Q: What is the target, and where does the binder sit?

A: The target is a glutathione peroxidase from Prunus, possibly just one domain of it. A helical minibinder of 74 residues is modelled against a site made mostly of loops. Every structure and outcome here is a computational prediction, not a measurement.

Q: Here is the target sequence: MGTYVAGSLDAKGKDVDLSVYRGKVLLIVNVASECGLTDENYPELTKLYQQYKDQGLEILAFPCNQFAAQEPGSNQQIEEFVCTRFKSGFQIFDKIEVNGDNAAPLYKFLRLGKWGFFDDDIQWNFAKFLVDKEGKVVNRYYPTTLPFSLEHDIKKLLAESHEC

And here is the starting binder: QFSEKQIKRDVLFELGRAYYKNPKGFTPDKIVEVFNKMAKQYPDFDMEKLLKEALEDPEKIKEQAKEMMEFPRR

This is the structural model for those sequences.
């Protein structure tokens, strides 16, 4: 059994135990319904999920209102909006914070990779992370990098063996 | 590698973030500061050319950056 880095993400104060995704490739994204980037991102996320879910891709979307208050709705309103407008199929989680003292433990962990060239903080809505089948955070992508740009990296990670 | 189109998107995005952080402080000096930071991210790209273009009309680049960050519906 290899080192399971993502296992540390399911600890205290979380809404969901992410260790249940062990053996999957994860695309983790903080989202907003009322962002200039929304209509560019969701359709591509939906298509990636439809194309790769049966091969072991999971997309975990975390609504966040910290960037210009662009995710103001309730968790139910957000889920209904995403389902209705984009017909996504991937998990929409309850709204969280991604920066500051009250950032969700998952995002504190994701930021440890020192990916940001300005600072450790999440820059805006639709920042993206890839987590391999072993639970290691292997890539971080700028908010303006559209989901289809991740496809090559996703296919590479899906092809890698998973240690049990 | 990143395309010129993608790099330009990232630059406008960082200019927009700088504007939201401190609108009154969005000056030509701040534009230079953002471009210097972006040059570190894309060291093989000629960022000085884009900077010169941005400084030719700082109000235009400011409005383009704001437009990227602000969707019509609030």
């Amino acid at each position: 059994m290899g080192t399971y880095v993502a296992g540390s993400l399911d600890a205290k104060g979380k809404d969901v135990d992410l260790s249940v995704y062990r053996g999957k490739v994860l695309l983790i994204v903080n989202v907003a319904s009322e962002c200039g980037l929304t209509d560019e991102n969701y359709p591509e996320l939906t298509k990636l999920y439809q194309q790769y879910k049966d091969q072991g891709l999971e997309i975990l979307a975390f609504p966040c209102n910290q960037f210009a208050a662009q995710e103001p709705g309730s968790n139910q309103q957000i889920e209904e909006f995403v389902c209705t407008r984009f017909k996504s199929g991937f998990q929409i989680f309850d709204k969280i914070e991604v920066n500051g003292d009250n950032a969700a433990p998952l995002y504190k962990f994701l930021r440890l990779g020192k990916w940001g060239f300005f600072d450790d903080d999440i820059q805006w809505n639709f920042a993206k992370f890839l987590v391999d089948k072993e639970g290691k955070v292997v890539n971080r992508y700028y908010p303006t990098t559209l989901p289809f740009s991740l496809e090559h990296d996703i296919k590479k990670l899906l092809a890698e063996s998973h240690e049990c | 590698q990143f395309s010129e189109k993608q790099i330009k998107r990232d630059v406008l995005f960082e200019l927009g973030r700088a504007y939201y952080k401190n609108p009154k402080g969005f000056t030509p000096d701040k534009i230079v500061e953002v471009f210097n930071k972006m040059a570190k991210q894309y060291p093989d790209f000629d960022m000085e050319k884009l900077l010169k273009e941005a400084l030719e009309d700082p109000e235009k680049i400011k409005e383009q950056a704001k437009e990227m960050m602000e969707f019509p519906r609030r």

How do they meet?

A: On binder helix 1, R9 forms a salt bridge with target E40, Q6 and D10 hydrogen-bond to target T144, and F13 lies against target Q123, W124 and Y142 through T144. Helix 2 reaches target F117 and F118, while helix 4 meets target E34, C35, Q70 and W124.

Q: What do the binder replacements Q1E, L55K and R73I do?

A: The design ranks better and becomes the baseline. On helix 4, R73 has no lasting contact, whereas I73 rests on target W124 and hydrogen-bonds through its backbone to target Q70. E1 only grazes target H152, and K55 on helix 3 has no steady partner. The pose also shifts, bringing binder F2 against target Y141 and S149, so no single replacement can take the credit.

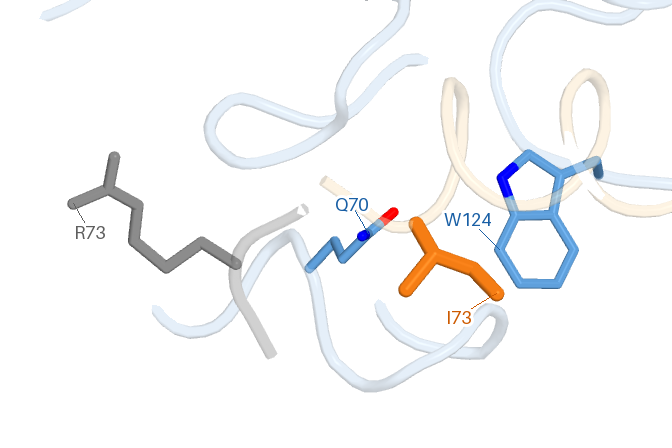
R73I near target Q70 and W124, with the old binder laid onto the new pose, the old side chain gray, the new one orange and target residues blue. In every panel, a dashed line is a polar contact in that particular model; some don't hold up in repeat predictions, and the text doesn't count them.

Q: What about F2V with D10L?

A: Predicted affinity decreases sharply, so the baseline stays. No reliable pose emerges. In the baseline, loop residue F2 touches target Y141 and S149, and D10 hydrogen-bonds to target T144 and T145. Leucine's side chain cannot make those bonds and valine has less reach than phenylalanine, so either could be responsible.

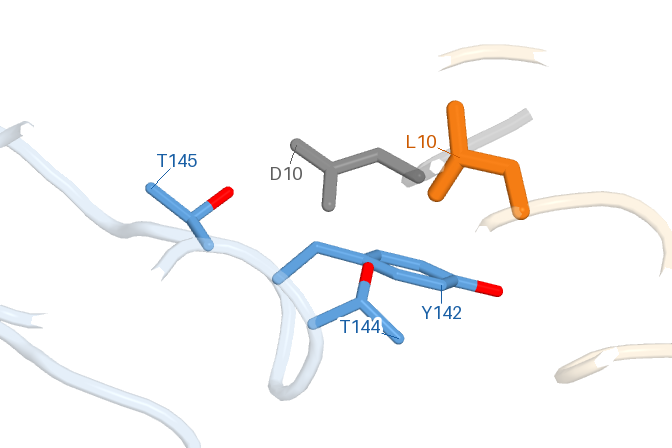
D10L with target Y142, T144 and T145.

Q: And F2Y with Y42Q?

A: This design ranks far lower and is dropped. Y2 loses the phenylalanine's contacts, and Q42, also in a loop, loses a faint touch on target T145. The pose shifts, and binder Q6 gives up hydrogen bonds to target L146 and S149. Tyrosine's added hydroxyl may fit poorly at position 2, but its effect is not isolated.

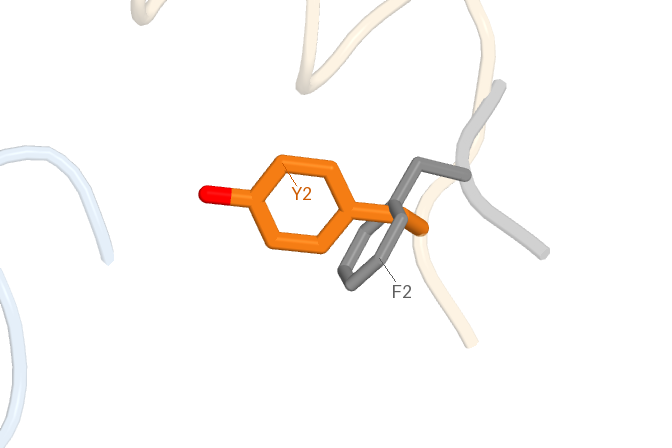
F2Y, with the old binder laid onto the new pose and no target residue near enough to draw.

Q: How do K37M and P72V fare?

A: They come out far ahead in the prediction and are both carried forward. On helix 2, K37 has no steady partner in the baseline, while M37 lies against target G116, F117 and F118. An uncharged, flexible chain plausibly suits that aromatic patch. On helix 4, V72 keeps proline's packing with target L37 and W124 but loses a backbone hydrogen bond to target Q70. Each replacement's share of the gain is unknown.

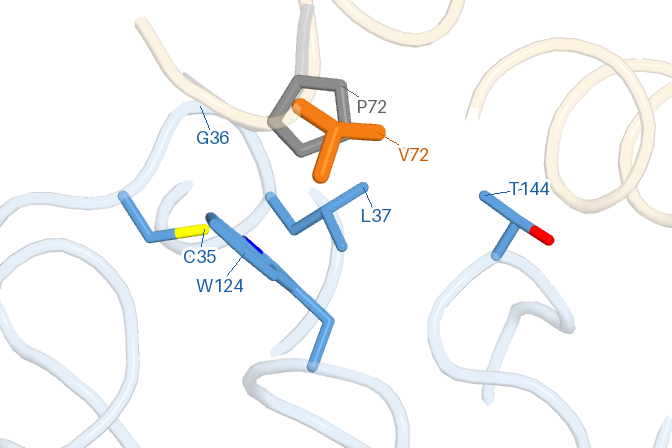
P72V with target C35, G36, L37, W124 and T144.

Q: What happens with M37I?

A: Predicted binding is essentially unchanged, and methionine stays. I37 still meets target G116 and F118 but no longer F117, suggesting that a shorter, branched hydrophobic chain covers enough of the patch.

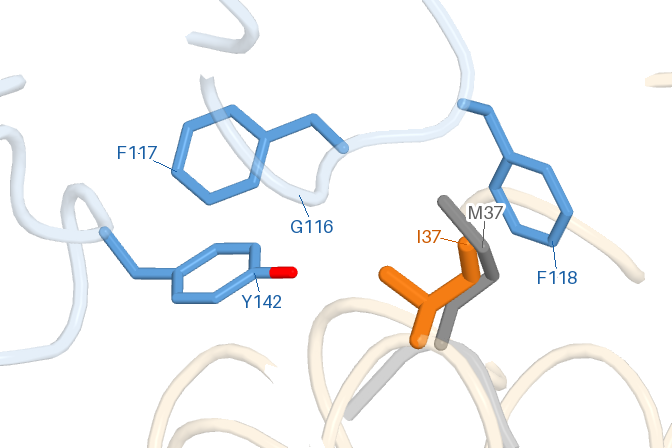
M37I with target G116, F117, F118 and Y142.

Q: What does F13L do on helix 1?

A: The design ranks worse and is set aside. L13 retains target P143 and T144 but loses the ring's contacts with target Q123, W124 and Y142. Leucine is probably too small to span both sides of this surface.

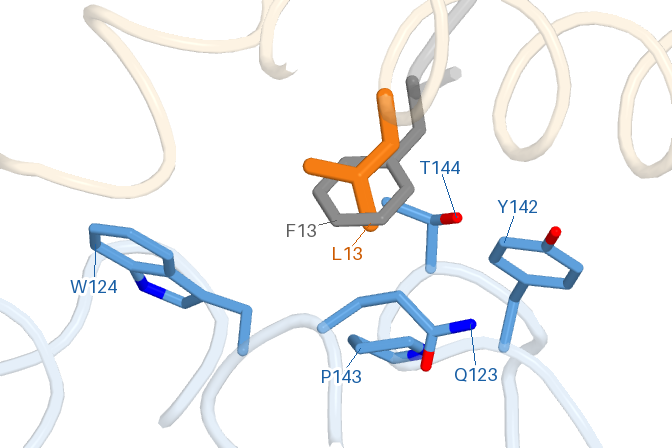
F13L with target Q123, W124, Y142, P143 and T144.

Q: And F13W?

A: Predicted affinity increases, and W13 joins the baseline. Tryptophan keeps all of phenylalanine's packing partners and adds a hydrogen bond to target Q123. Its broad ring and NH donor appear to suit this partly polar surface, even though binder E14 loses its contact with target F118 and its hydrogen bond to target Y142.

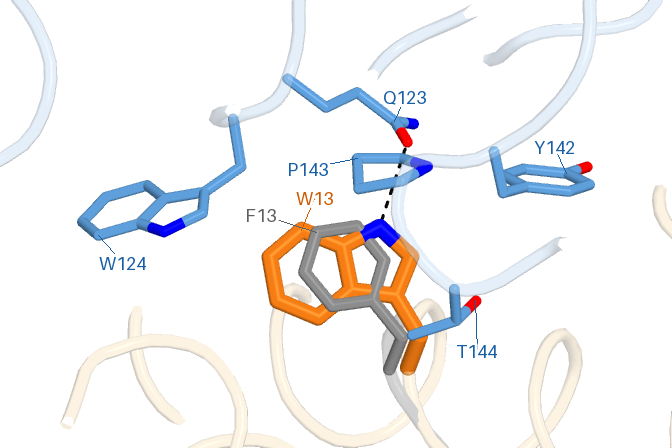
F13W with target Q123, W124, Y142, P143 and T144.

Q: How does M38Q on helix 2 compare?

A: It ranks about level, so M38 remains. Both side chains lean on target Y142, and glutamine adds a hydrogen bond to it. That bond may only repay the cost of taking an amide out of water.

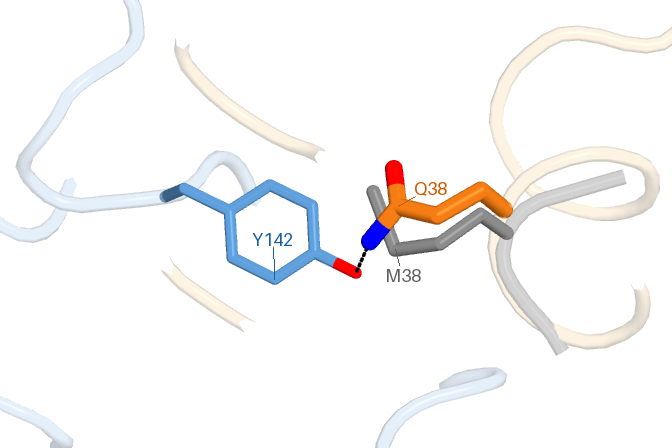
M38Q with target Y142.

Q: What about Q6M with E33K?

A: Predicted binding is reduced, and neither is kept. On helix 1, Q6 hydrogen-bonds to target S149 and the backbone of target T144 and L146, whereas M6 merely rests against target T145 and L146. On helix 2, E33 lies against target F118, which K33 hardly reaches. Either loss could contribute.

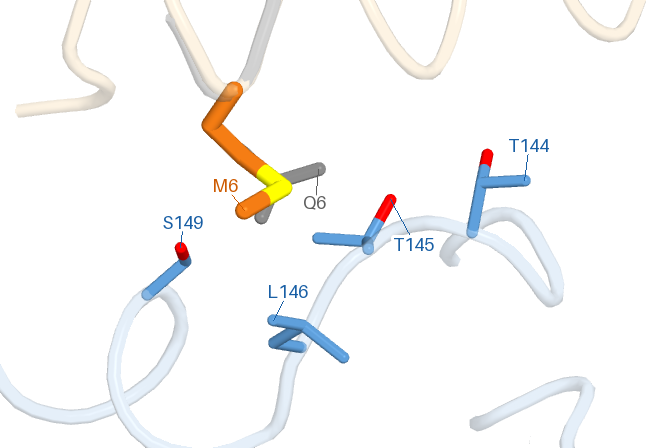
Q6M with target T144, T145, L146 and S149.

Q: What follows from K8I, W13F and V72I?

A: The design falls far behind in the prediction and is discarded. F13 loses the hydrogen bond to target Q123. I72 keeps valine's packing and gains backbone bonds to target G36 and Q70, while position 8 on helix 1 has no steady contact either way. Undoing the tryptophan probably contributes, but the contacts do not clearly explain so large a drop.

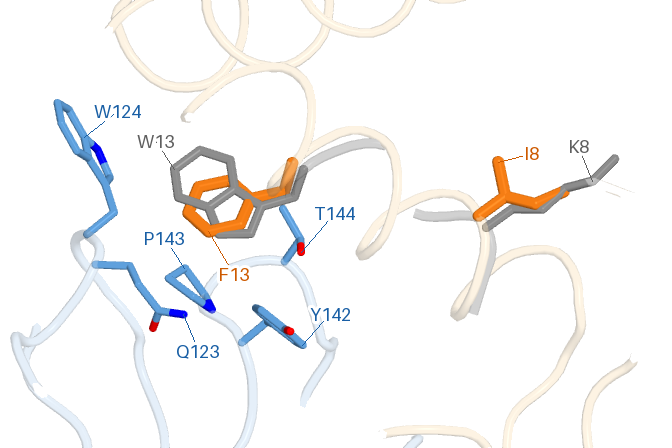
W13F and K8I with target Q123, W124, Y142, P143 and T144.

Q: What does F2M give?

A: Predicted affinity holds about steady, and F2 stays. M2 preserves the contacts with target Y141 and S149 and adds target T145, so an aromatic ring seems unnecessary here.

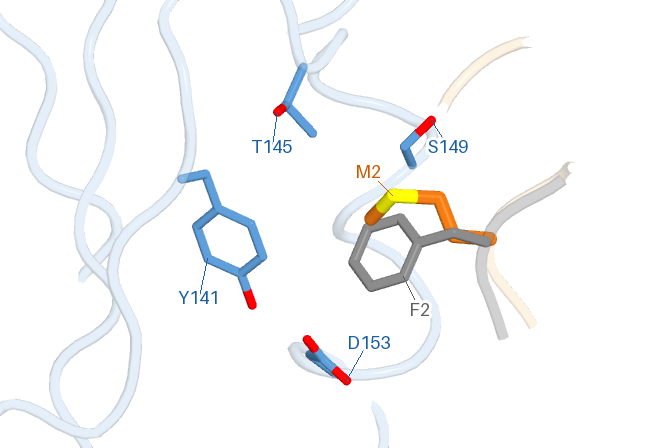
F2M with target Y141, T145, S149 and D153.

Q: And F71Y on helix 4?

A: It ranks about the same and is not adopted. F71 lies against target G36, L37 and E40. Y71 hydrogen-bonds to that glutamate but leaves the other two, apparently an even trade.

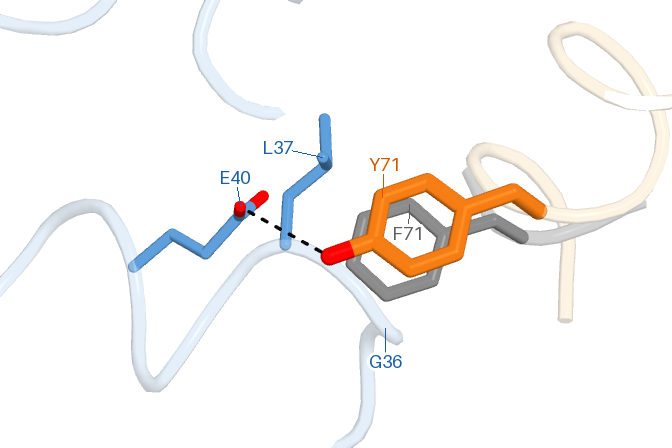
F71Y with target G36, L37 and E40.

Q: How about E1Q, R9Y and K21R?

A: This design ranks lower, leaving the baseline in place. Y9 still touches target T144 and L146, but a hydrogen bond replaces arginine's salt bridge with target E40, and the bond to the target T144 backbone disappears. Q1 grazes target H152 as E1 does, and R21 on helix 1 loses a faint contact with target D119. Position 9 is the likeliest cause, though it does not change alone.

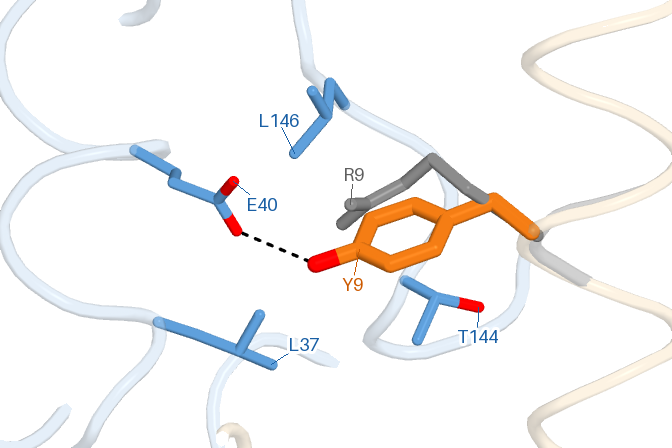
R9Y with target L37, E40, T144 and L146.

Q: What happens with R9Q, W13F and F71Y?

A: Predicted binding is greatly reduced, and none is retained. Q9 only brushes target T144 and has no salt bridge, F13 lacks the bond to target Q123, and Y71 again bonds to target E40. Since F71Y alone is about neutral, the losses at binder positions 9 and 13 probably add up.

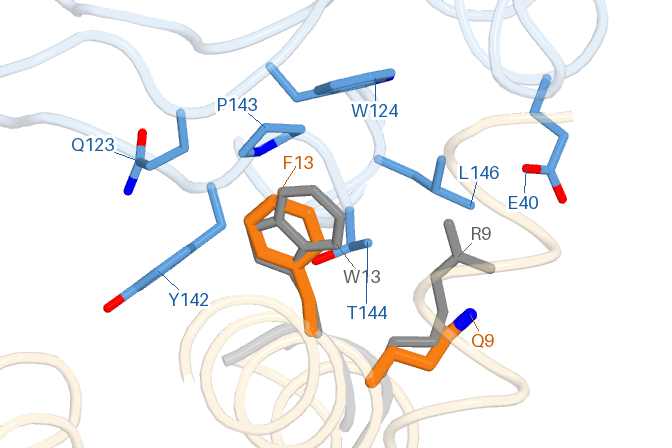
W13F and R9Q with target E40, Q123, W124, Y142, P143, T144 and L146.

Q: And E1W with R9D?

A: The pair comes out behind in the prediction and is dropped. At the binder's tip, W1 turns a glancing touch on target H152 into packing and a hydrogen bond. D9, however, keeps only a trace of contact with target T144, and its negative charge cannot pair with target E40. That loss plausibly outweighs anything W1 adds.

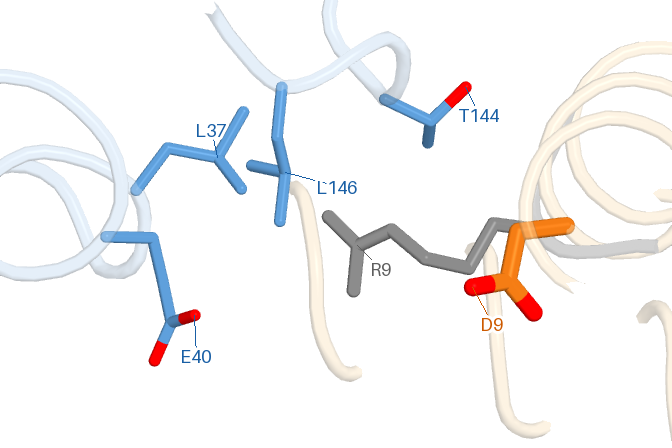
R9D with target L37, E40, T144 and L146.

Q: What does M38L do?

A: Predicted binding is about unchanged, so M38 stays. Leucine sits against target Y142 as methionine and glutamine do, which suggests that this position accepts varied medium-sized side chains.

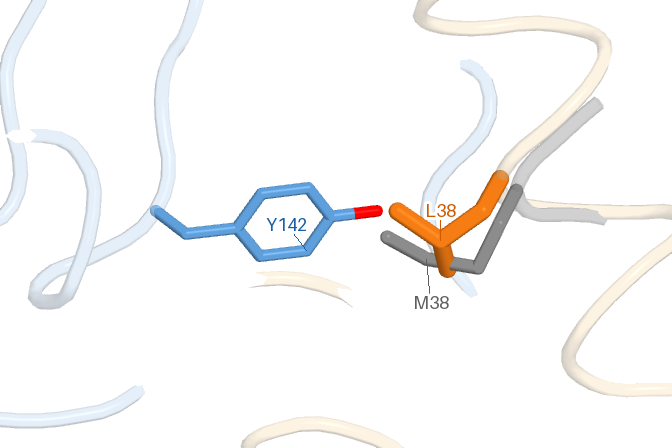
M38L with target Y142.

Q: How do W13S and M37F fare?

A: Predicted affinity decreases steeply, and the baseline stands. Of tryptophan's partners, little S13 keeps only target T144. F37 meets target G116 and F117 but loses F118. Given the leucine result, shrinking position 13 is a likely cause, although the rigid ring at 37 may also cost something.

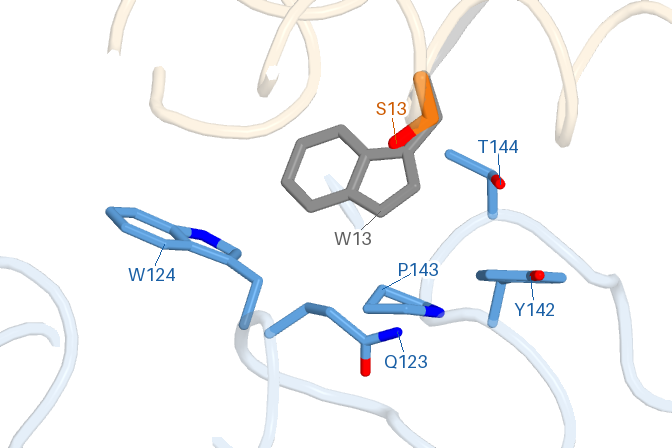
W13S with target Q123, W124, Y142, P143 and T144.

Q: What about E14W on helix 1?

A: It ranks far worse and is not kept. E14 hydrogen-bonds to target Q123 and touches target Y142. W14 lies against both, plus target F118, but lacks the bond. Neighbouring binder W13 also loses its bond to target Q123 and its contact with target W124, so a second bulky ring may crowd the first.

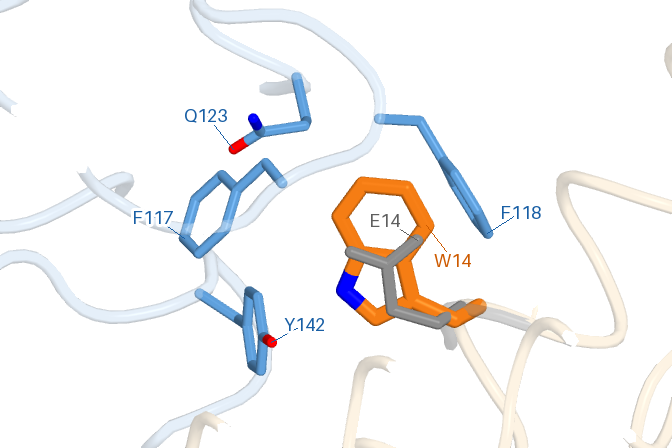
E14W with target F117, F118, Q123 and Y142.

Q: And Q6M by itself?

A: The design ranks lower, so Q6 stays. Methionine again touches target T145 and L146 without glutamine's hydrogen bonds to target T144, L146 and S149. This replacement is thus enough to reduce predicted binding without E33K, probably because those polar groups lose their partner.

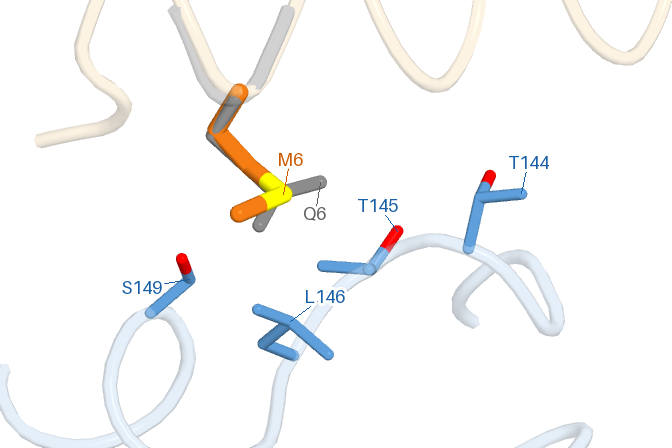
Q6M alone with target T144, T145, L146 and S149.

Q: Which design is best overall?

A: The one carrying Q1E, F13W, K37M, L55K, P72V and R73I. It ranks far better than the start, and its interface is predicted with confidence.

Its sequence is: EFSEKQIKRDVLWELGRAYYKNPKGFTPDKIVEVFNMMAKQYPDFDMEKLLKEAKEDPEKIKEQAKEMMEFVIR

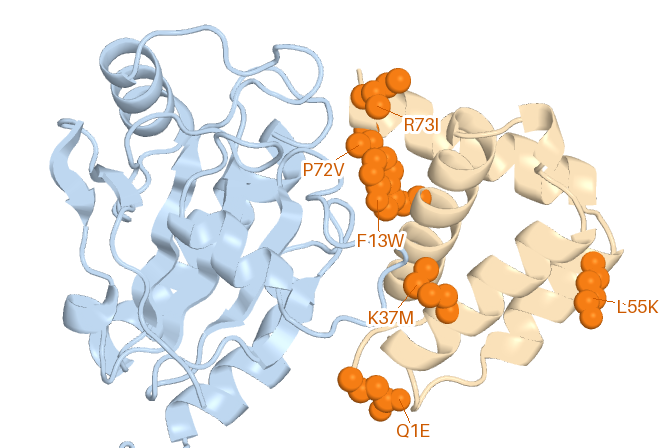
The whole final complex, with the target pale blue, the binder pale orange and side chains that differ from the start as orange spheres.

Q: What does this target want from a binder?

A: The predictions favor a large aromatic residue at position 13 on helix 1, with tryptophan the best of those tried, spanning target W124 and Y142 while bonding to target Q123. Around it they favor polar partners: Q6 for the target loop around T144 to L146, R9 for target E40, E14 for target Q123, and probably D10 for target T144 and T145. The evidence for R9 and D10 comes only from combined replacements.

On the flanks, the predictions favor hydrophobic packing: methionine or isoleucine at 37 against target F118, phenylalanine or methionine at 2 against target Y141, and V72 and I73 against target W124, though those two are never changed alone. Position 38 accepts methionine, leucine or glutamine, and 71 accepts phenylalanine or tyrosine.

They disfavor shrinking position 13, putting a bulky ring at 14, removing the positive charge at 9, and trading helix 1's hydrogen bonds for hydrophobic contact. An extra hydrogen bond at a tolerant position, such as 38 or 71, does not by itself raise predicted affinity.